The target is a PqqD family protein from Bacteroidales: MRIKEGFKLRTVGNEYIVTGEGLGQVDFNKLIALNASAAYLWQQVEGQEFDESILAGLLAGKYDINAVIASQDAKDIIAEWLAAGIIE

The starting binder is an antibody Fv: VH: QVQLVQSGAEVKKPGASVKVSCKASGYTFTEVSMHWVRQAPGQGLEWMGRIFPEIDLTKYAPRLQDRVTMTRDTSTSTVYMELSSLRSEDTAVYYCARGYGGGGLDYWGQGTTVTVSS VL: DVVMTQSPLSLPVTLGQPASISCKSSQSLLLGGDIIFLHWFQQRPGQSPRRLIYKASNLVSGVPDRFSGSGSGTDFTLKISRVEAEDVGVYYCMQDYQLPLTFGQGTRLEIK

A model of the two together, with the target as the first chain:
């Protein structure tokens, strides 16, 4: 999986916003709010191939979360990103 | 000394929402997850969900996930649990409990009684 | 979900006698060959639960040493060597191997 081209993470105050950005066309912009955990993961994997295992490792490496629970949380984030059309 | 102090008892009508607070002290609030557990009268313990305050990472029990929201305010070391579309079976004592490593539940709040009646 | 099954659900005990509570999980709670994600809680009448035992066998500081925990794999036991009046309450096992966290049904300990 990877983050689709044309999405950019922006920080607005205390919020994390992903914008869809088009080129010379009808506006394809979307505003998608991310929580702090999703924003952290986005910053780590933007421009790279990743899978659930990579996201789970990033969560367990940064936070005091056991490996099984980290994998559960990573699956939820992937499902949200897929539903929002952010990853391929 | 770790303390979890919850907001006071609530009486609600069916269909309303309730928001219970849990103020933490005596440890670094952002480093440890917070869980919510409820207990209906005469019943056992039911896990409702968890928030990890530093990163706003939430996960909810599947039975409740369409009705429960957990939030935090790191400036006041407080977590919140909101339960919407209340039903009589939501009558329970609601506990916050500290969970390091994603669980553990080593310290518990005093509990908040929520009564849902017509 | 991990199903936690306690037995007995009701446990009348004579003061000064031992008590034993069984907890069984629907899957192993062992991670990495060394960490057991099983905990025991006591809830006295009218009080919040408190943790007695963590990681199957570790006594929480301030808990009397008449309490002990043991077990491996899917079978776990909480023992009280000599029951005192203050031990009346409901005892729960809980797993934090994975979410959702799940509890046993509870064992009500009473003095007969």

The site centres on the target's Tyr63–Asn66 loop and the following helix, which carries hydrophobic Val68 and Ile69 and acidic Asp73 and Asp76. Target Ala36 and Ser37 lie alongside. Binder residues are always marked heavy or light, and numbering runs sequentially along each chain. All structures and outcomes here are computed, with no experiment to confirm them.

Would heavy p.Tyr100His leave the antibody binding any differently from the starting design?

Result: Yes, it is predicted to bind more strongly, and this mutant becomes the working design. The CDR-H3 tyrosine only grazes target Asp64, and histidine makes no lasting contact. Light Leu31 newly rests against target Asn66, so the benefit may be indirect.

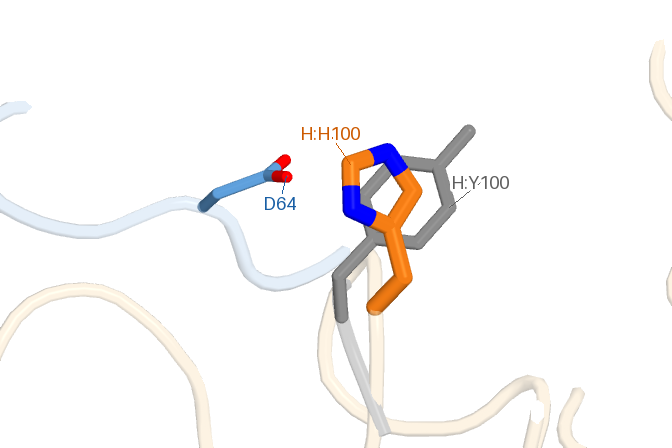
Heavy p.Tyr100His near target Asp64, with the old side chain gray, the new one orange and target residues blue. These views use one predicted model apiece and draw its polar contacts as dashes; the description keeps to bonds found in a majority of the models.

True or false: combining heavy p.Phe52Ile, heavy p.Ile55Gly and light p.Leu99Phe makes a weaker binder.

Result: True, much weaker in the prediction. In the working design, heavy Phe52 meets target Ile65, heavy Ile55 covers target Ala36, Ser37 and Tyr63, and light Leu99 sits against target Ile69. The mutant cannot be placed reliably, and no single change can be blamed.

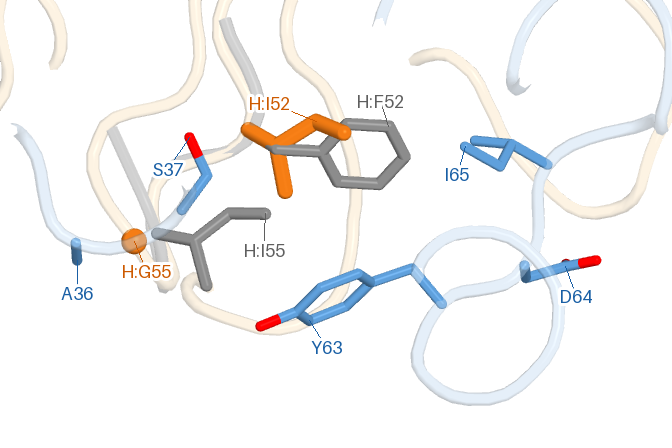
Heavy p.Ile55Gly and p.Phe52Ile overlaid on the earlier pose, near target Ser37, Tyr63 and Ile65.

How does a mutant with heavy p.Asp56Gly, light p.Phe37Val and light p.Leu99Tyr stack up against the working design?

Result: Far behind on predicted binding. Beforehand, heavy Asp56 makes a backbone hydrogen bond with target Asn35, while light Phe37 and Leu99 lean on target Asn66 and Ile69 respectively. With all three altered, no dependable arrangement emerges.

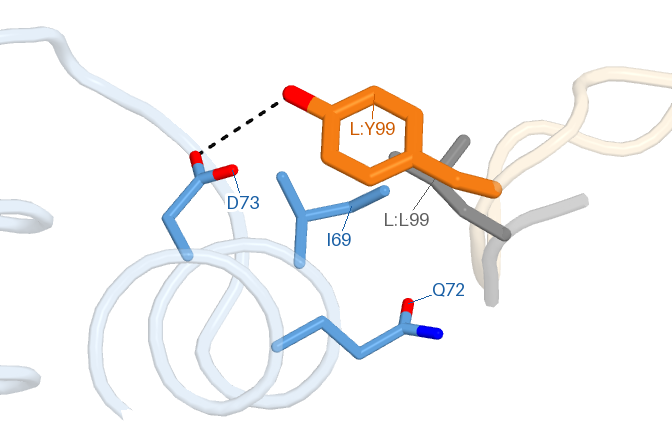
Light p.Leu99Tyr beside target Ile69, Gln72 and Asp73.

Suppose light p.Leu99Arg goes in alone. Is that an upgrade?

Result: No, a large predicted downgrade. This CDR-L3 leucine touches target Ile69 and makes a backbone hydrogen bond with target Gln72. Arginine leaves the docking uncertain, perhaps because a long, charged side chain fits this hydrophobic spot poorly despite the acids nearby.

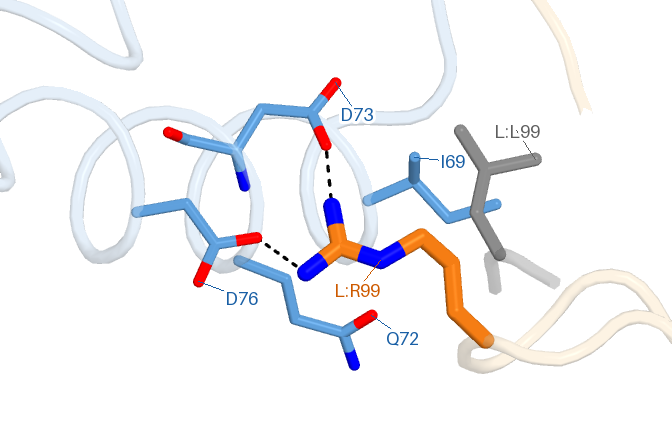
Light p.Leu99Arg with target Ile69, Gln72, Asp73 and Asp76.

Would heavy p.Phe52Ile, p.Ile55Gly and p.Gly102Lys together make any difference to binding?

Result: Yes, predicted binding is far stronger, and all three join the working design. In CDR-H2, heavy residue 52 trades target Ile65 for Tyr63. Heavy Gly55 gives up side-chain packing, but its backbone now hydrogen-bonds to target Ala36 as well as Ser37. Heavy Glu54 gains a salt bridge to target Lys62, heavy Leu57 reaches target Tyr63, and light Leu31 reaches target Val68.

Smaller side chains may let the loop settle closer. Heavy Lys102 has no stable contact where glycine brushed target Asp64, but its contribution cannot be separated out. The same CDR-H2 pair fares badly in the earlier mutant with light p.Leu99Phe, casting suspicion on that change.

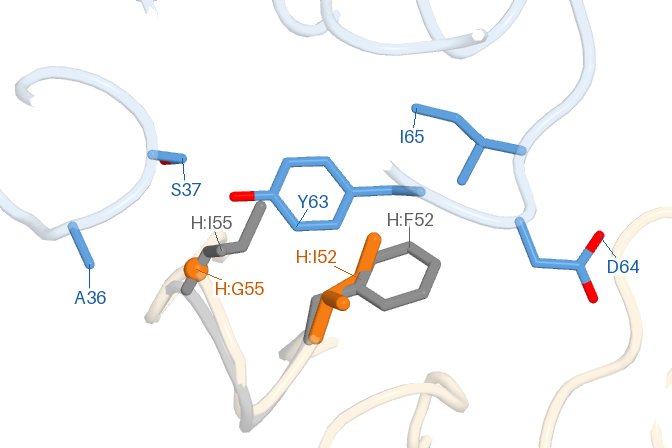
Heavy p.Ile55Gly and p.Phe52Ile with target Ala36, Ser37, Tyr63 and Ile65.

True or false: heavy p.Asp56Asn with light p.Leu59Arg and p.Leu99Phe weakens binding.

Result: True, by a wide predicted margin. Heavy Asp56 lies against target Asn35 and light Leu99 against target Ile69, whereas light Leu59 has no consistent target partner. The mutant's placement is too uncertain to reveal new contacts.

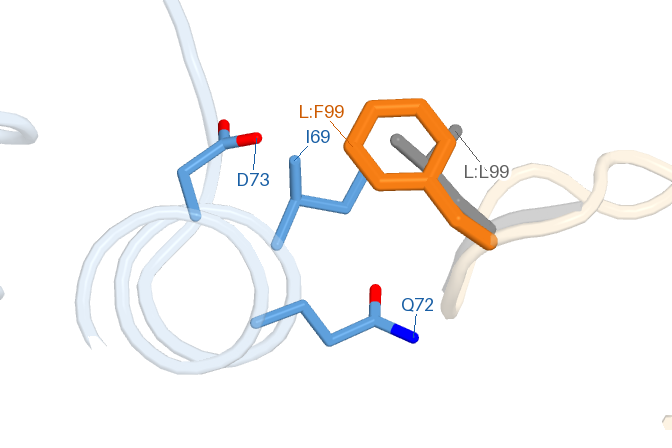
Light p.Leu99Phe overlaid on the earlier pose, near target Ile69, Gln72 and Asp73.

How does the combination of heavy p.Glu54Asp, heavy p.Gly99Gln and light p.Leu99Phe compare with the working design?

Result: Behind it on modelled binding. Heavy Asp54 still touches target Tyr63 but loses the bridge to Lys62, plausibly because it is shorter. Heavy Gly101 also loses its hydrogen bond to target Asp64. Heavy residue 99 has no regular contact either way, and light Phe99 lies against target Ile69 and Gln72. Each change's share is unclear.

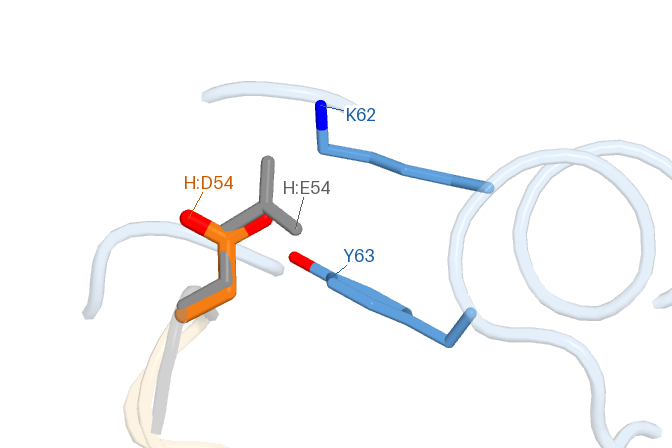
Heavy p.Glu54Asp beside target Lys62 and Tyr63.

Suppose light p.Leu99Phe is the only change. Would binding improve?

Result: No, the prediction is a steep downgrade. Leucine's fit against target Ile69 gives way to an unresolved complex. A bulky ring seems to suit this spot poorly, although the previous mutant does accommodate it.

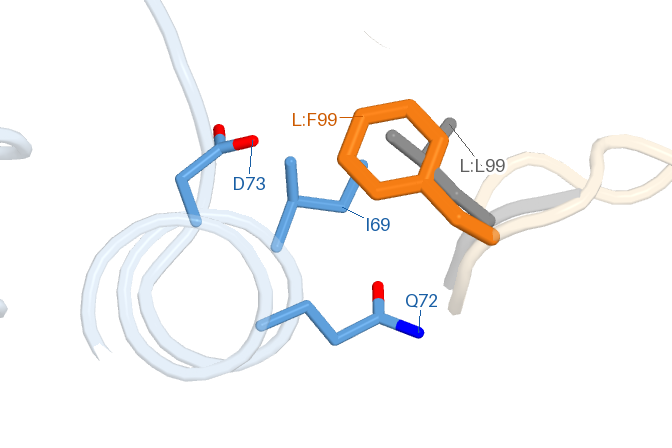
Light p.Leu99Phe superimposed on the earlier pose, with target Ile69, Gln72 and Asp73.

Would light p.Tyr97His leave the antibody binding any differently?

Result: No, predicted binding is essentially unchanged, and tyrosine stays. Both residues rest on target Val68 and make a backbone hydrogen bond with target Asn66, so either ring appears to serve at this CDR-L3 position.

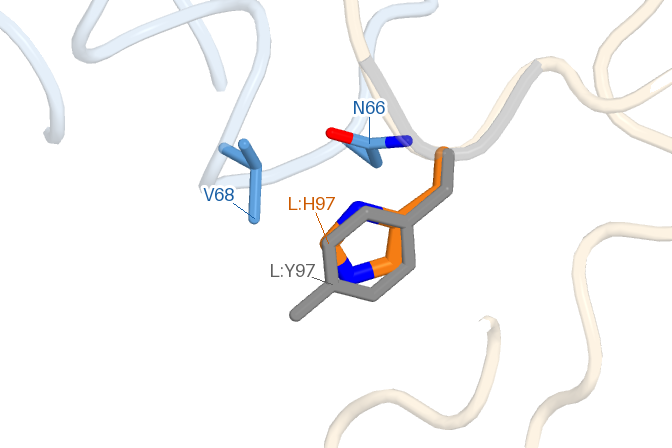
Light p.Tyr97His next to target Asn66 and Val68.

True or false: heavy p.Lys59His with light p.Asp96Trp and p.Leu99Tyr makes a weaker binder.

Result: True, it is expected to be far weaker. The antibody docks differently, and heavy residue 59 loses its salt bridge to target Asp76. Light residue 96 exchanges a backbone hydrogen bond with target Asn66 for packing against Ala60 and Ile65. Light Tyr99 still meets target Ile69 but drops the bond to Gln72. The new packing apparently cannot compensate.

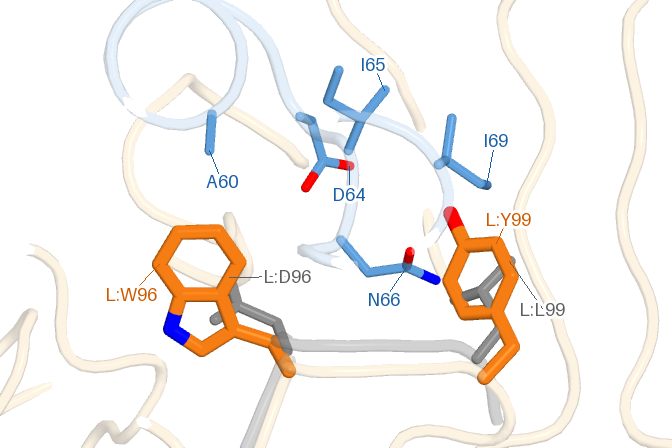
Light p.Asp96Trp and p.Leu99Tyr near target Ala60, Ile65, Asn66 and Ile69, with the earlier binder overlaid on the mutant's pose.

How does a mutant carrying heavy p.Arg50Ala, heavy p.Leu57Asn and light p.Leu31Ser measure up?

Result: Far behind the working design in the prediction. The changes remove heavy Arg50, which pairs with target Asp73, and put polar groups where heavy Leu57 meets target Ser37, Tyr63 and Asp73 and light Leu31 meets target Asn66 and Val68. No trustworthy pose remains, and the effects cannot be separated.

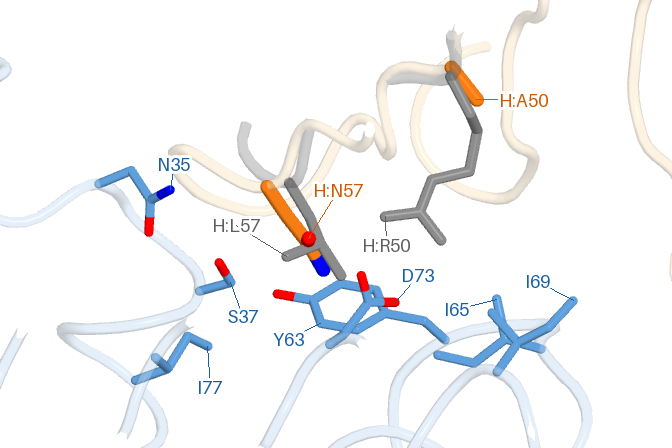
Heavy p.Leu57Asn and p.Arg50Ala overlaid on the earlier pose, near target Ser37, Tyr63 and Asp73.

Suppose light p.Leu31Asp is swapped in. Is that an upgrade?

Result: No, it is predicted to be a wash, and leucine stays. This CDR-L1 position lets go of target Asn66 and Val68, heavy Asp56 loses its packing against target Asn35, and heavy Gly101 loses its bond to target Asp64. These contacts seem dispensable, which tentatively points to the heavy changes in the previous mutant.

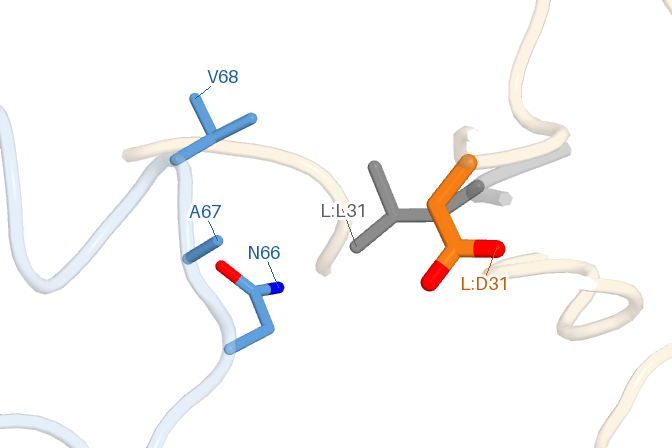
Light p.Leu31Asp with target Asn66, Ala67 and Val68.

Would heavy p.Lys59Ser alter binding?

Result: Yes, computed binding is much weaker. Short, neutral serine cannot reproduce this CDR-H2 lysine's salt bridge to target Asp76, and the docking becomes uncertain. The charge pair is probably an anchor.

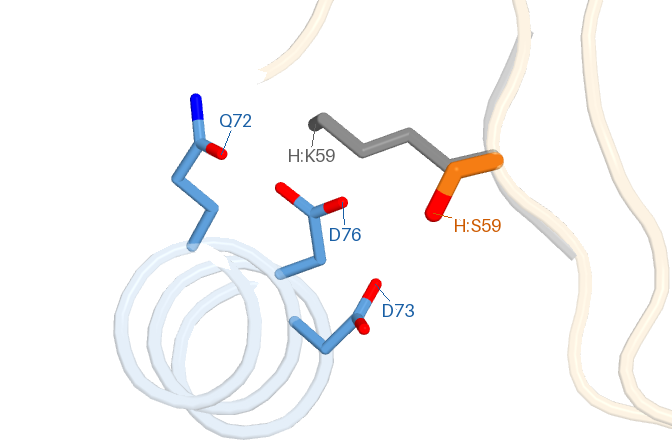
Heavy p.Lys59Ser overlaid on the earlier pose, near target Gln72, Asp73 and Asp76.

True or false: light p.Leu99Ile weakens binding.

Result: True, predicted binding falls sharply. Like leucine, isoleucine touches target Ile69 and keeps the backbone hydrogen bond with target Gln72, so the contacts do not explain the drop. Where the side chain branches may matter.

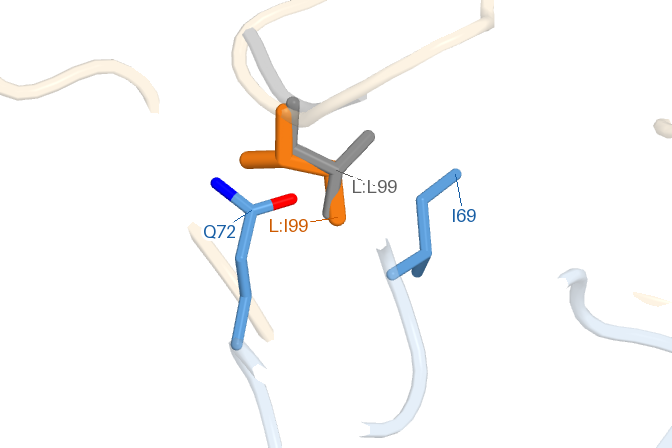
Light p.Leu99Ile beside target Ile69 and Gln72.

How do heavy p.Ile52Phe, heavy p.Leu57Ile and light p.Leu31Asp together stack up against the working design?

Result: Far behind on predicted binding, with no reliable placement. Heavy Ile52 and Leu57 both press against target Tyr63 in the working design. Since the light change is neutral alone, reshaping one or both of these CDR-H2 residues is the likelier cause.

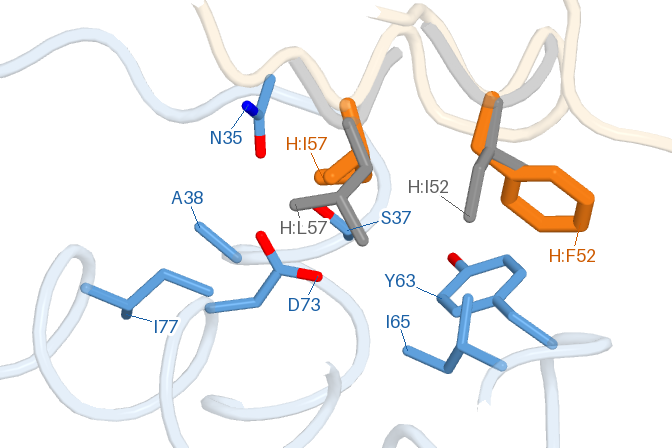
Heavy p.Leu57Ile and p.Ile52Phe overlaid on the earlier pose, near target Ser37, Tyr63, Ile65 and Asp73.

Suppose heavy p.Gly55Thr goes in. Would that be an upgrade?

Result: No, a major predicted downgrade. Glycine hydrogen-bonds to the backbone of target Ala36 and Ser37, whereas threonine yields no convincing complex. Isoleucine docks here in the starting design, so the need for glycine's small size or flexibility may be specific to the remodelled loop.

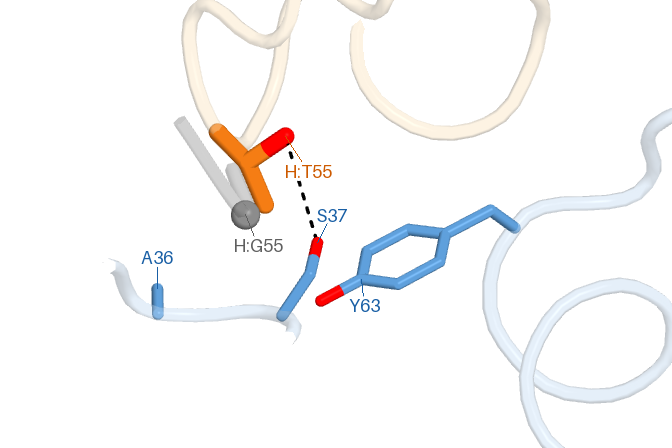
Heavy p.Gly55Thr near target Ala36, Ser37 and Tyr63.

The best design overall carries heavy p.Phe52Ile, p.Ile55Gly, p.Tyr100His and p.Gly102Lys. It is predicted to bind far better than the start, with moderate confidence in the modelled interface.

Its sequence is: VH: QVQLVQSGAEVKKPGASVKVSCKASGYTFTEVSMHWVRQAPGQGLEWMGRIIPEGDLTKYAPRLQDRVTMTRDTSTSTVYMELSSLRSEDTAVYYCARGHGKGGLDYWGQGTTVTVSS VL: DVVMTQSPLSLPVTLGQPASISCKSSQSLLLGGDIIFLHWFQQRPGQSPRRLIYKASNLVSGVPDRFSGSGSGTDFTLKISRVEAEDVGVYYCMQDYQLPLTFGQGTRLEIK

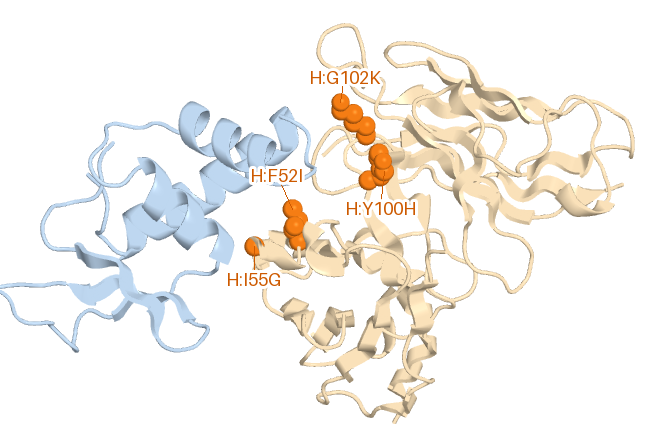
The whole final complex, with the target pale blue, the binder pale orange and side chains that differ from the start as orange spheres.

For this target, the predictions favor a close-fitting CDR-H2: heavy Gly55 against the backbone of target Ala36 and Ser37, and aliphatic heavy Ile52 and Leu57 against target Tyr63. They also favor long, complementary charged side chains, pairing heavy Lys59, Arg50 and Glu54 with target Asp76, Asp73 and Lys62 respectively. Of these binder residues, only heavy Gly55 and Lys59 are tested by single changes. In CDR-H3, histidine is preferred to tyrosine at heavy position 100.

On the light chain, the predictions favor leucine specifically at position 99, against target Ile69, while light position 97 tolerates histidine and light position 31 tolerates aspartate. They argue against arginine, phenylalanine or even isoleucine at light position 99, against threonine at heavy position 55, and against giving up the salt bridge from heavy Lys59.